# Designing a minibinder against a Variovorax host cell attachment protein

The target is the protein required for attachment to host cells from Variovorax, or possibly one domain of it.

Target sequence: MKSQWIVVANASLARIFRQARHGGLEPVEALTHAQSRMHPSELAENDQGGGERDHHDDRFEARNDIRRKEHVRFARALADRLDKGLAAHEFDSLTILAAKPFLGELRQQLSEAVSARIGVALNNDFTALTAADLAQRLQALHATGGVEMHGAS

Starting binder: SEDEELLAELRREFEEILATSPGSEAFDKMWAKLVEFAEKAPGIESARLVMKGNEVEFELRVV

Predicted starting complex, target first:
Amino acid sequence: MKSQWIVVANASLARIFRQARHGGLEPVEALTHAQSRMHPSELAENDQGGGERDHHDDRFEARNDIRRKEHVRFARALADRLDKGLAAHEFDSLTILAAKPFLGELRQQLSEAVSARIGVALNNDFTALTAADLAQRLQALHATGGVEMHGAS
Amino acid sequence: SEDEELLAELRREFEEILATSPGSEAFDKMWAKLVEFAEKAPGIESARLVMKGNEVEFELRVV
Repeated sequence: MKSQWIVVANASLARIFRQARHGGLEPVEALTHAQSRMHPSELAENDQGGGERDHHDDRFEARNDIRRKEHVRFARALADRLDKGLAAHEFDSLTILAAKPFLGELRQQLSEAVSARIGVALNNDFTALTAADLAQRLQALHATGGVEMHGAS
Repeated sequence: SEDEELLAELRREFEEILATSPGSEAFDKMWAKLVEFAEKAPGIESARLVMKGNEVEFELRVV
């Protein structure tokens, strides 16, 4: 069976679909990682704490580092799930639709085996689309032949 | 706590969706609810939805 998985993701949300033979998308799994998001109240609290002008400016860098670590944690979790899917022969090819910079982080976490299965990787946040709308979007990509996907990096 | 009430509310909504919708339709509706809750209430650390046959299983975690 030639099986394709479609991954749609951003830094805090991911959906994995299996593409059915006639273009429909069947859900496999979805994940959220709410700590990847920077909350406005956290920014305001952090700003209120910045009265000192010594080395304590590192507090702002530490909070940004924590946020970045959560994005990395999520990318690793998604990459691990894809490794498991490939090892279990759940897919032969992979399409990734993910917003930058998360797409870059995810690709850094992917194994060589999974990376070799990527046919299409695009910088899009389609996490809010219905499965039907996503399927239509993918059909439009396929109808244009997927031509020059390699050259369009 | 508020986090516990939000989790209880989300669980009730998931159960209602599962009672009224078939597998993949339920999955889509549960996903939409997760997105809605993630934007309003970040107290849920992570969530996972898994399609098992024609049923949806879910796991919700709070920090």

None of these binders has been made or tested, and all structures and effects on binding are predictions.

Round 1. Phe27Leu + Arg48Lys + Leu49Lys ranks far lower than the starting design. In that design, Phe27 on the second helix rests against target Pro27, Glu29 and Ala30. On the first strand, Arg48 forms a salt bridge with target Glu29, and Leu49 makes a backbone hydrogen bond with target Ala30. The variant cannot be placed reliably, so its contacts are unknown. Losing an aromatic ring or putting a charge in place of leucine could each be costly.

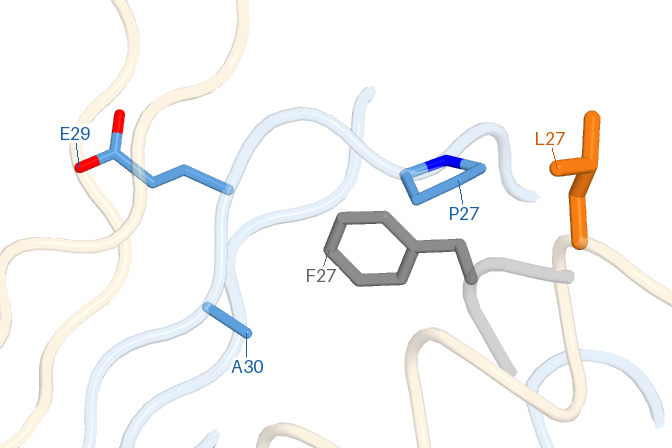
Phe27Leu near target Pro27, Glu29 and Ala30, with the variant overlaid on the earlier pose (old side chain gray, new one orange, target residues blue). In every panel, a dashed line is a polar contact in that particular model; a bond that most other predictions lack is treated as absent in the text.

Round 2. Ala38Gln is expected to enhance affinity and becomes the current lead. Alanine at this position on the second helix makes no lasting contact, whereas glutamine lies against target Thr32 and hydrogen bonds to it. The longer reach and polar amide probably explain the gain, which comes even though binder Arg48 now sits near the like charge of target Arg81.

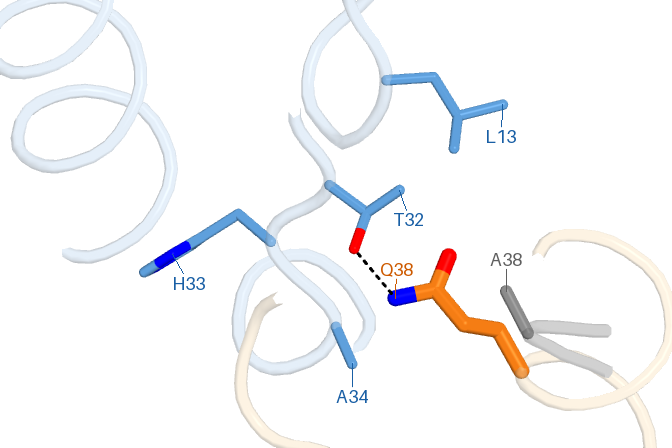
Ala38Gln with target Leu13, Thr32, His33 and Ala34.

Round 3. Ser24Ala + Leu49Ile + Asn54Asp ranks higher than the current lead, and all three swaps carry forward. Ala24, on the second helix, touches target Pro27 as serine did. Ile49 keeps the backbone bond to target Ala30, and loop residue 54 stays clear of the target. Elsewhere, binder Trp31 gains a hydrogen bond to the backbone of target Thr127 and binder Val63 meets target Gln35, while binder Asp28 loses its salt bridge to target Arg15. Alanine suits helices and isoleucine suits strands, which may help, but no single swap can be credited.

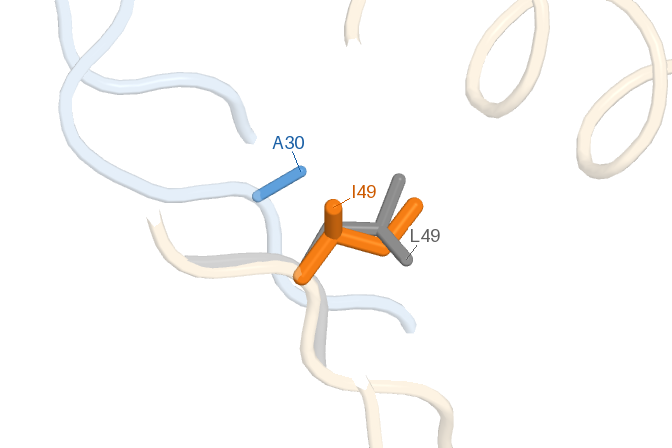
Leu49Ile beside target Ala30.

Round 4. With Trp31Thr + Phe58Leu + Arg61Lys, predicted affinity improves, and this variant takes over as the current lead. Thr31, on the second helix, retains the tryptophan's contacts with target Leu13 and Arg15 but gives up those with Ala30 and Thr127. Positions 58 and 61, on the second strand, have no stable target contact before or after. Binder Phe27 now reaches target Arg15 and Phe17, and Asp28 recovers its salt bridge, although the Ala24 and Val63 contacts fade. Removing the bulky ring may let the helix settle more closely, but the other swaps could also contribute.

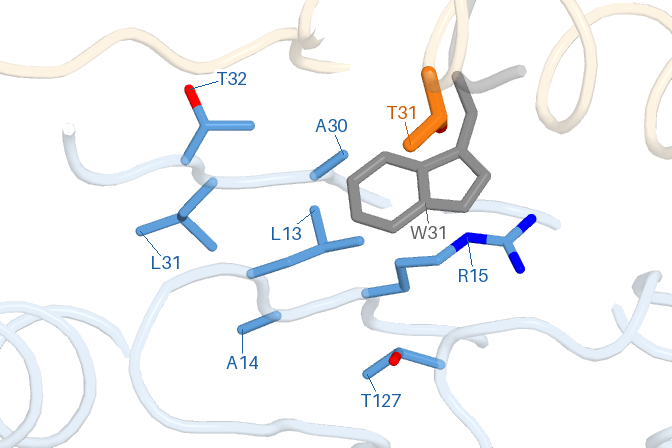
Trp31Thr among target Leu13, Arg15, Ala30, Thr32 and Thr127.

Round 5. Glu55Ser leaves the ranking essentially unchanged and is not kept. Neither side chain engages the target from this spot on the second strand, so the negative charge appears dispensable.

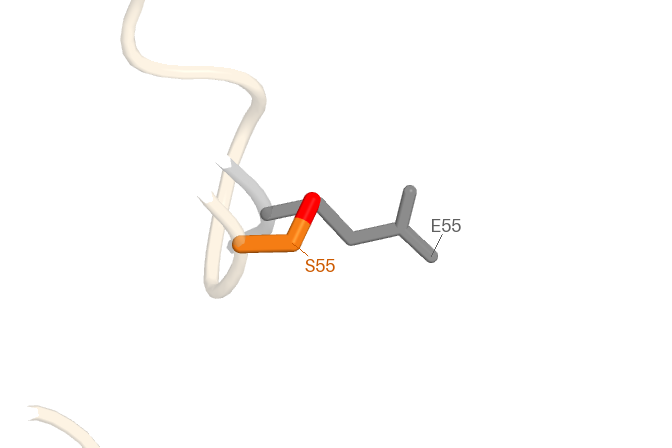
Glu55Ser, with no target residue near enough to draw.

Round 6. Phe27Leu + Ser46Asn + Arg48Tyr is expected to reduce affinity sharply. In the current lead, Phe27 spans target Arg15, Phe17, Pro27, Glu29 and Ala30, while Ser46, on the first strand, only grazes target Thr32 and His33. Arg48 pairs with target Glu29 and leans on Leu31. The variant yields no trustworthy pose. Leucine may cover the phenylalanine's patch poorly and tyrosine cannot supply a salt bridge, but as in round 1, positions 27 and 48 change together and their effects cannot be separated.

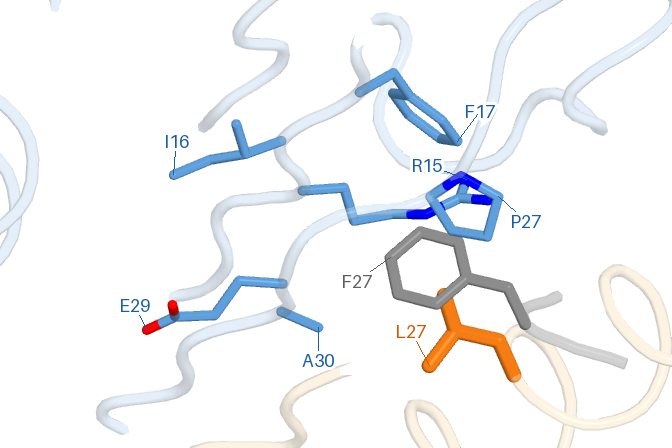
Phe27Leu with target Arg15, Phe17, Pro27, Glu29 and Ala30.

Round 7. Leu34Ile + Pro42Glu + Glu45Gln falls far below the current lead. On the second helix, Leu34 sits firmly against target Thr32, which isoleucine only brushes. In the following loop, the new glutamate approaches the target's own Glu42, where proline made no contact. Gln45, on the first strand, keeps the backbone bond to target Ala34 but shifts from His33 to Gln35. Binder Phe27, Asp28 and Thr31 also lose some packing, though Ala24 regains target Pro27. A looser helix and charge repulsion are both plausible causes.

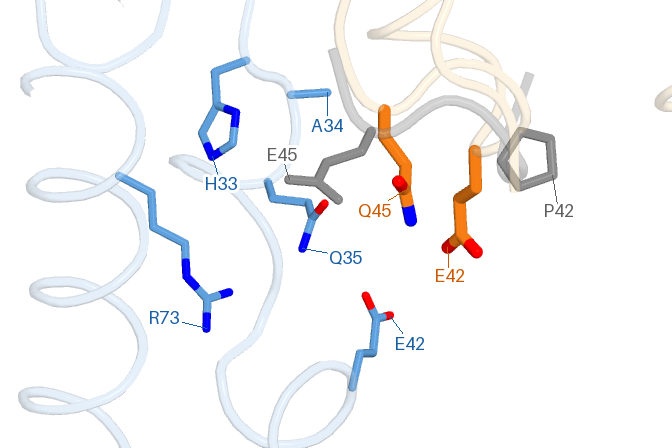
Glu45Gln and Pro42Glu with target His33, Ala34, Gln35, Glu42 and Arg73.

Round 8. For Ser46Gln + Ala47Thr + Arg48Asn, all on the first strand, a large loss of affinity is predicted. Gln46 touches the target only lightly, as serine did, and Thr47 preserves alanine's backbone hydrogen bonds to target Thr32. Asn48 still meets target Leu31 but replaces the salt bridge to Glu29 with a neutral hydrogen bond. Binder Glu59 now lies near that same acidic residue, and binder Glu45 loses its backbone bond to target Ala34. Poorer charge matching and a frayed strand pairing may both matter.

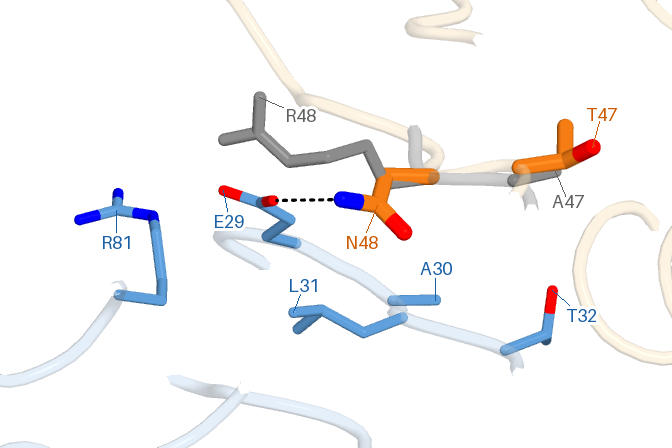
Arg48Asn and Ala47Thr with target Glu29, Ala30, Leu31, Thr32 and Arg81.

Round 9. Asp28Asn + Leu34Ala + Ala47Glu ranks much lower. In the current lead, Asp28 on the second helix forms a salt bridge with target Arg15, nestles against Thr130 and hydrogen bonds to the backbone of Ala131. Binder Leu34 and Ala47 both meet target Thr32. The variant's placement is too uncertain to read, but it removes a paired charge, trims a packing side chain and adds a charge where the strands meet, any of which might hurt.

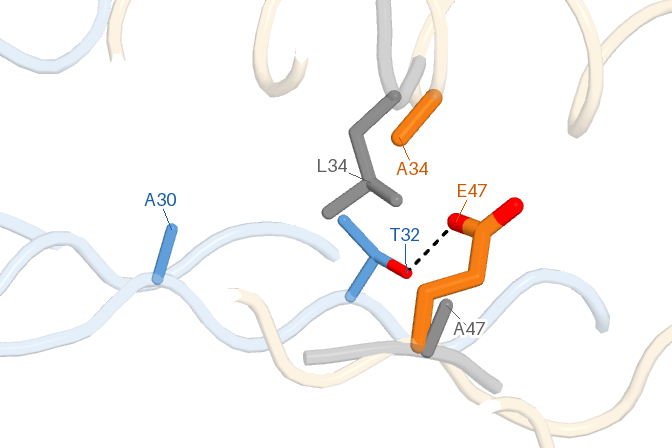
Ala47Glu and Leu34Ala near target Ala30 and Thr32.

Round 10. Ala24Glu + Asp28Leu + Glu45Asp is expected to reduce affinity greatly, and no dependable pose emerges. Ala24 had only skimmed target Leu25, Pro27 and Ala131, a nonpolar patch that may not welcome glutamate. Leucine cannot reproduce the polar bonds of Asp28. Aspartate is shorter than Glu45, which lay against target His33 and bonded to the Ala34 backbone. Each swap is a possible cause.

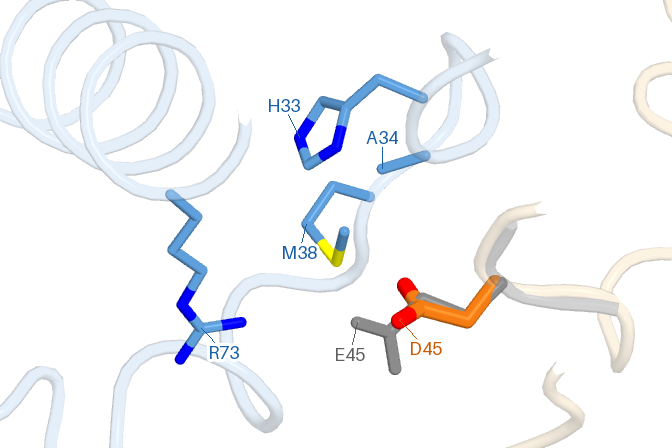
Glu45Asp near target His33, Ala34, Met38 and Arg73.

Round 11. Ala24Ile + Ile44Phe + Arg48His also ranks far lower. Ile24 makes fuller contact than alanine, reaching target Phe17, Glu26, Pro27 and Ala131. In the loop, Phe44 loses the isoleucine's faint touch on target Ala34. His48 stays against target Leu31 but offers Glu29 a hydrogen bond in place of a salt bridge. The lost charge pair may contribute, and the extra packing does not rescue the combination.

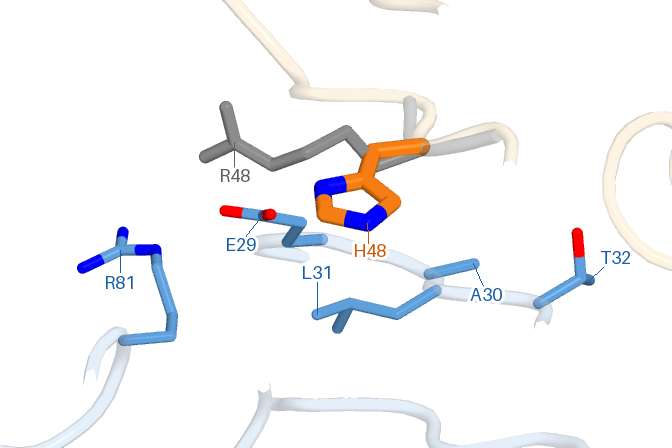
Arg48His with target Glu29, Ala30, Leu31, Thr32 and Arg81.

Round 12. Glu39Lys is expected to enhance affinity and joins the current lead. Neither residue makes a persistent target contact from this position on the second helix, so contacts do not explain the gain. Reversing a charge on this acidic binder might improve its longer-range electrostatics.

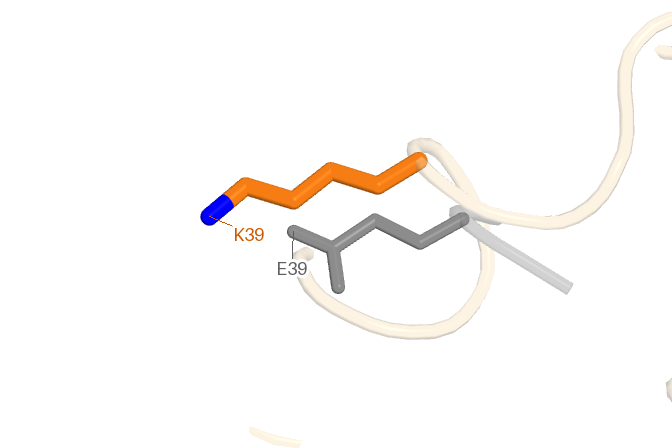
Glu39Lys, with no target residue within drawing range.

Round 13. Glu9Arg ranks about level with the current lead and is set aside. This first-helix position stays off the interface with either side chain. Unlike the charge reversal at position 39, this one brings no clear benefit.

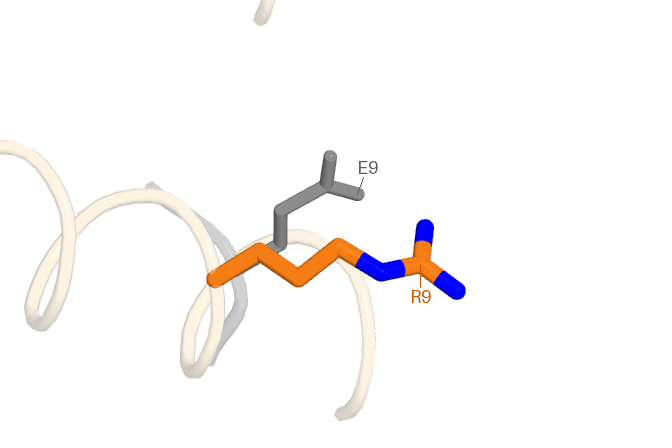
Glu9Arg, with no target residue close by to show.

Round 14. Asp28Asn on its own is expected to reduce affinity steeply. Asparagine still hydrogen bonds to target Arg15, but the salt bridge is gone, along with the contacts to target Thr130 and Ala131. Binder Phe27 slips off target Arg15 and Phe17, and binder Gln38 off His33, while Ala24 picks up target Pro27. Since the two side chains are nearly the same size, the negative charge is probably what anchors this helix.

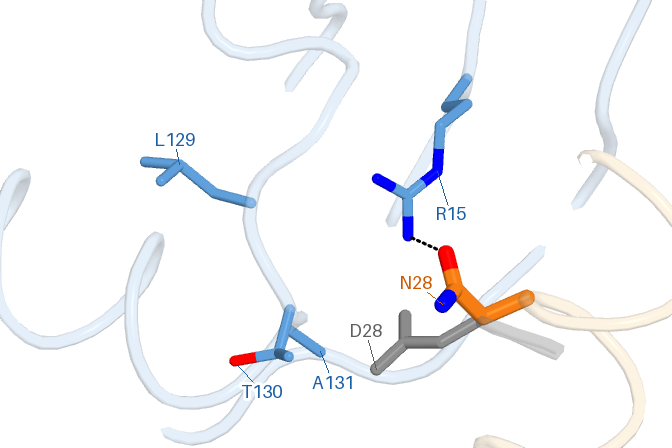
Asp28Asn with target Arg15, Leu129, Thr130 and Ala131.

Round 15. Val50Pro drops far down the ranking. Proline touches target Glu29 just as valine did, but binder Gln38 loses its packing against target Thr32 and His33. Position 50 lies on the first strand, between residues that bond to the target's backbone. Proline's rigid ring and missing amide hydrogen probably distort that strand.

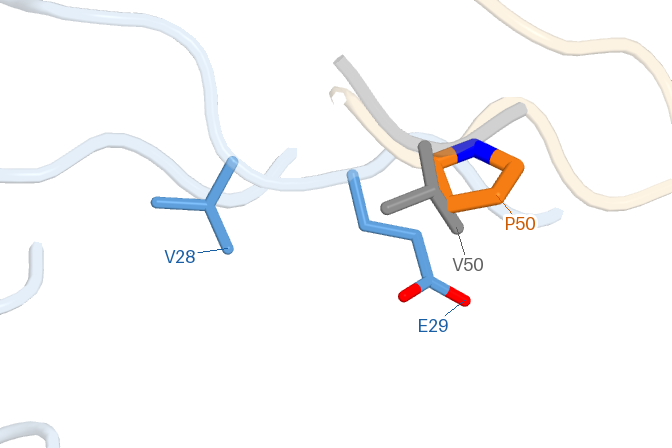
Val50Pro beside target Val28 and Glu29.

Round 16. Val56Ala makes no appreciable difference to predicted affinity and is not adopted. Neither residue contacts the target from this second-strand position. Binder Glu45 gains packing against target Arg37, without evident benefit.

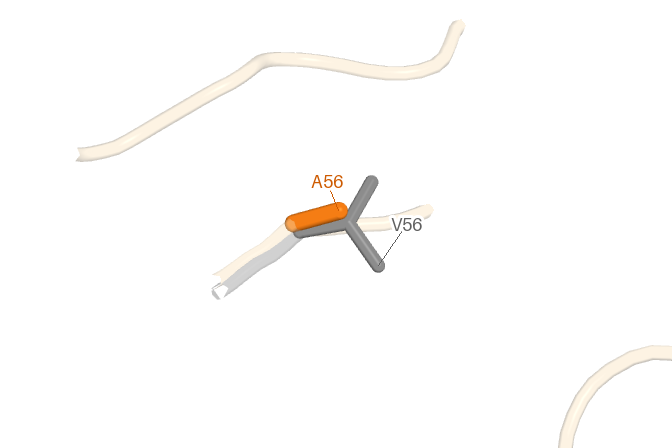
Val56Ala, with no target residue near enough to appear.

The best design is the current lead from round 12, which carries Ser24Ala + Trp31Thr + Ala38Gln + Glu39Lys + Leu49Ile + Asn54Asp + Phe58Leu + Arg61Lys. It ranks far higher than the starting design, and its interface is predicted with confidence.

Final binder: SEDEELLAELRREFEEILATSPGAEAFDKMTAKLVEFQKKAPGIESARIVMKGDEVELELKVV

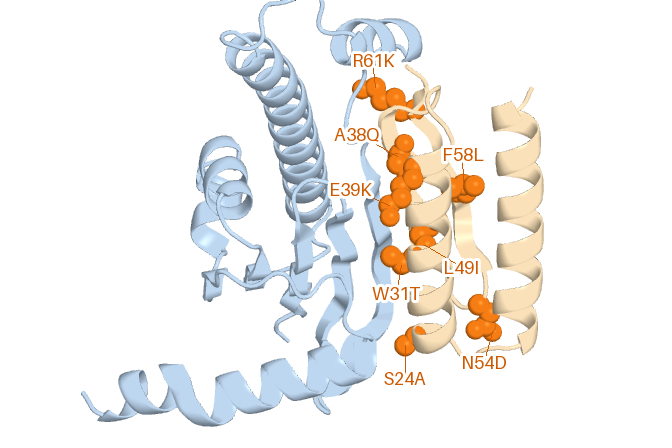
The final complex, with the target pale blue, the binder pale orange and side chains that differ from the start shown as orange spheres.

The predictions favor a binder that pairs a strand with the target's exposed strand edge and lays a helix alongside. Binder Glu45, Ala47, Ile49 and Met51 make backbone bonds to target Ala34, Thr32, Ala30 and Val28, respectively. Valine suits position 50 far better than proline. Arg48 and Glu45 add salt bridges to target Glu29 and Arg37. Both seem worth keeping, although they were replaced only alongside other swaps.

On the helix, single swaps support a negative charge at position 28, facing target Arg15, and a glutamine at 38 that reaches target Thr32. Lysine is favored over glutamate at 39 for reasons that remain unclear. Less directly, the predictions favor aromatic Phe27 over the patch around target Phe17 and Pro27, compact Thr31 and Val35 by target Leu13, and Leu34 against target Thr32. They argue most clearly against neutralizing Asp28 or putting proline in the pairing strand, and more tentatively against shrinking Phe27 or placing acidic side chains near target Glu29 and Glu42.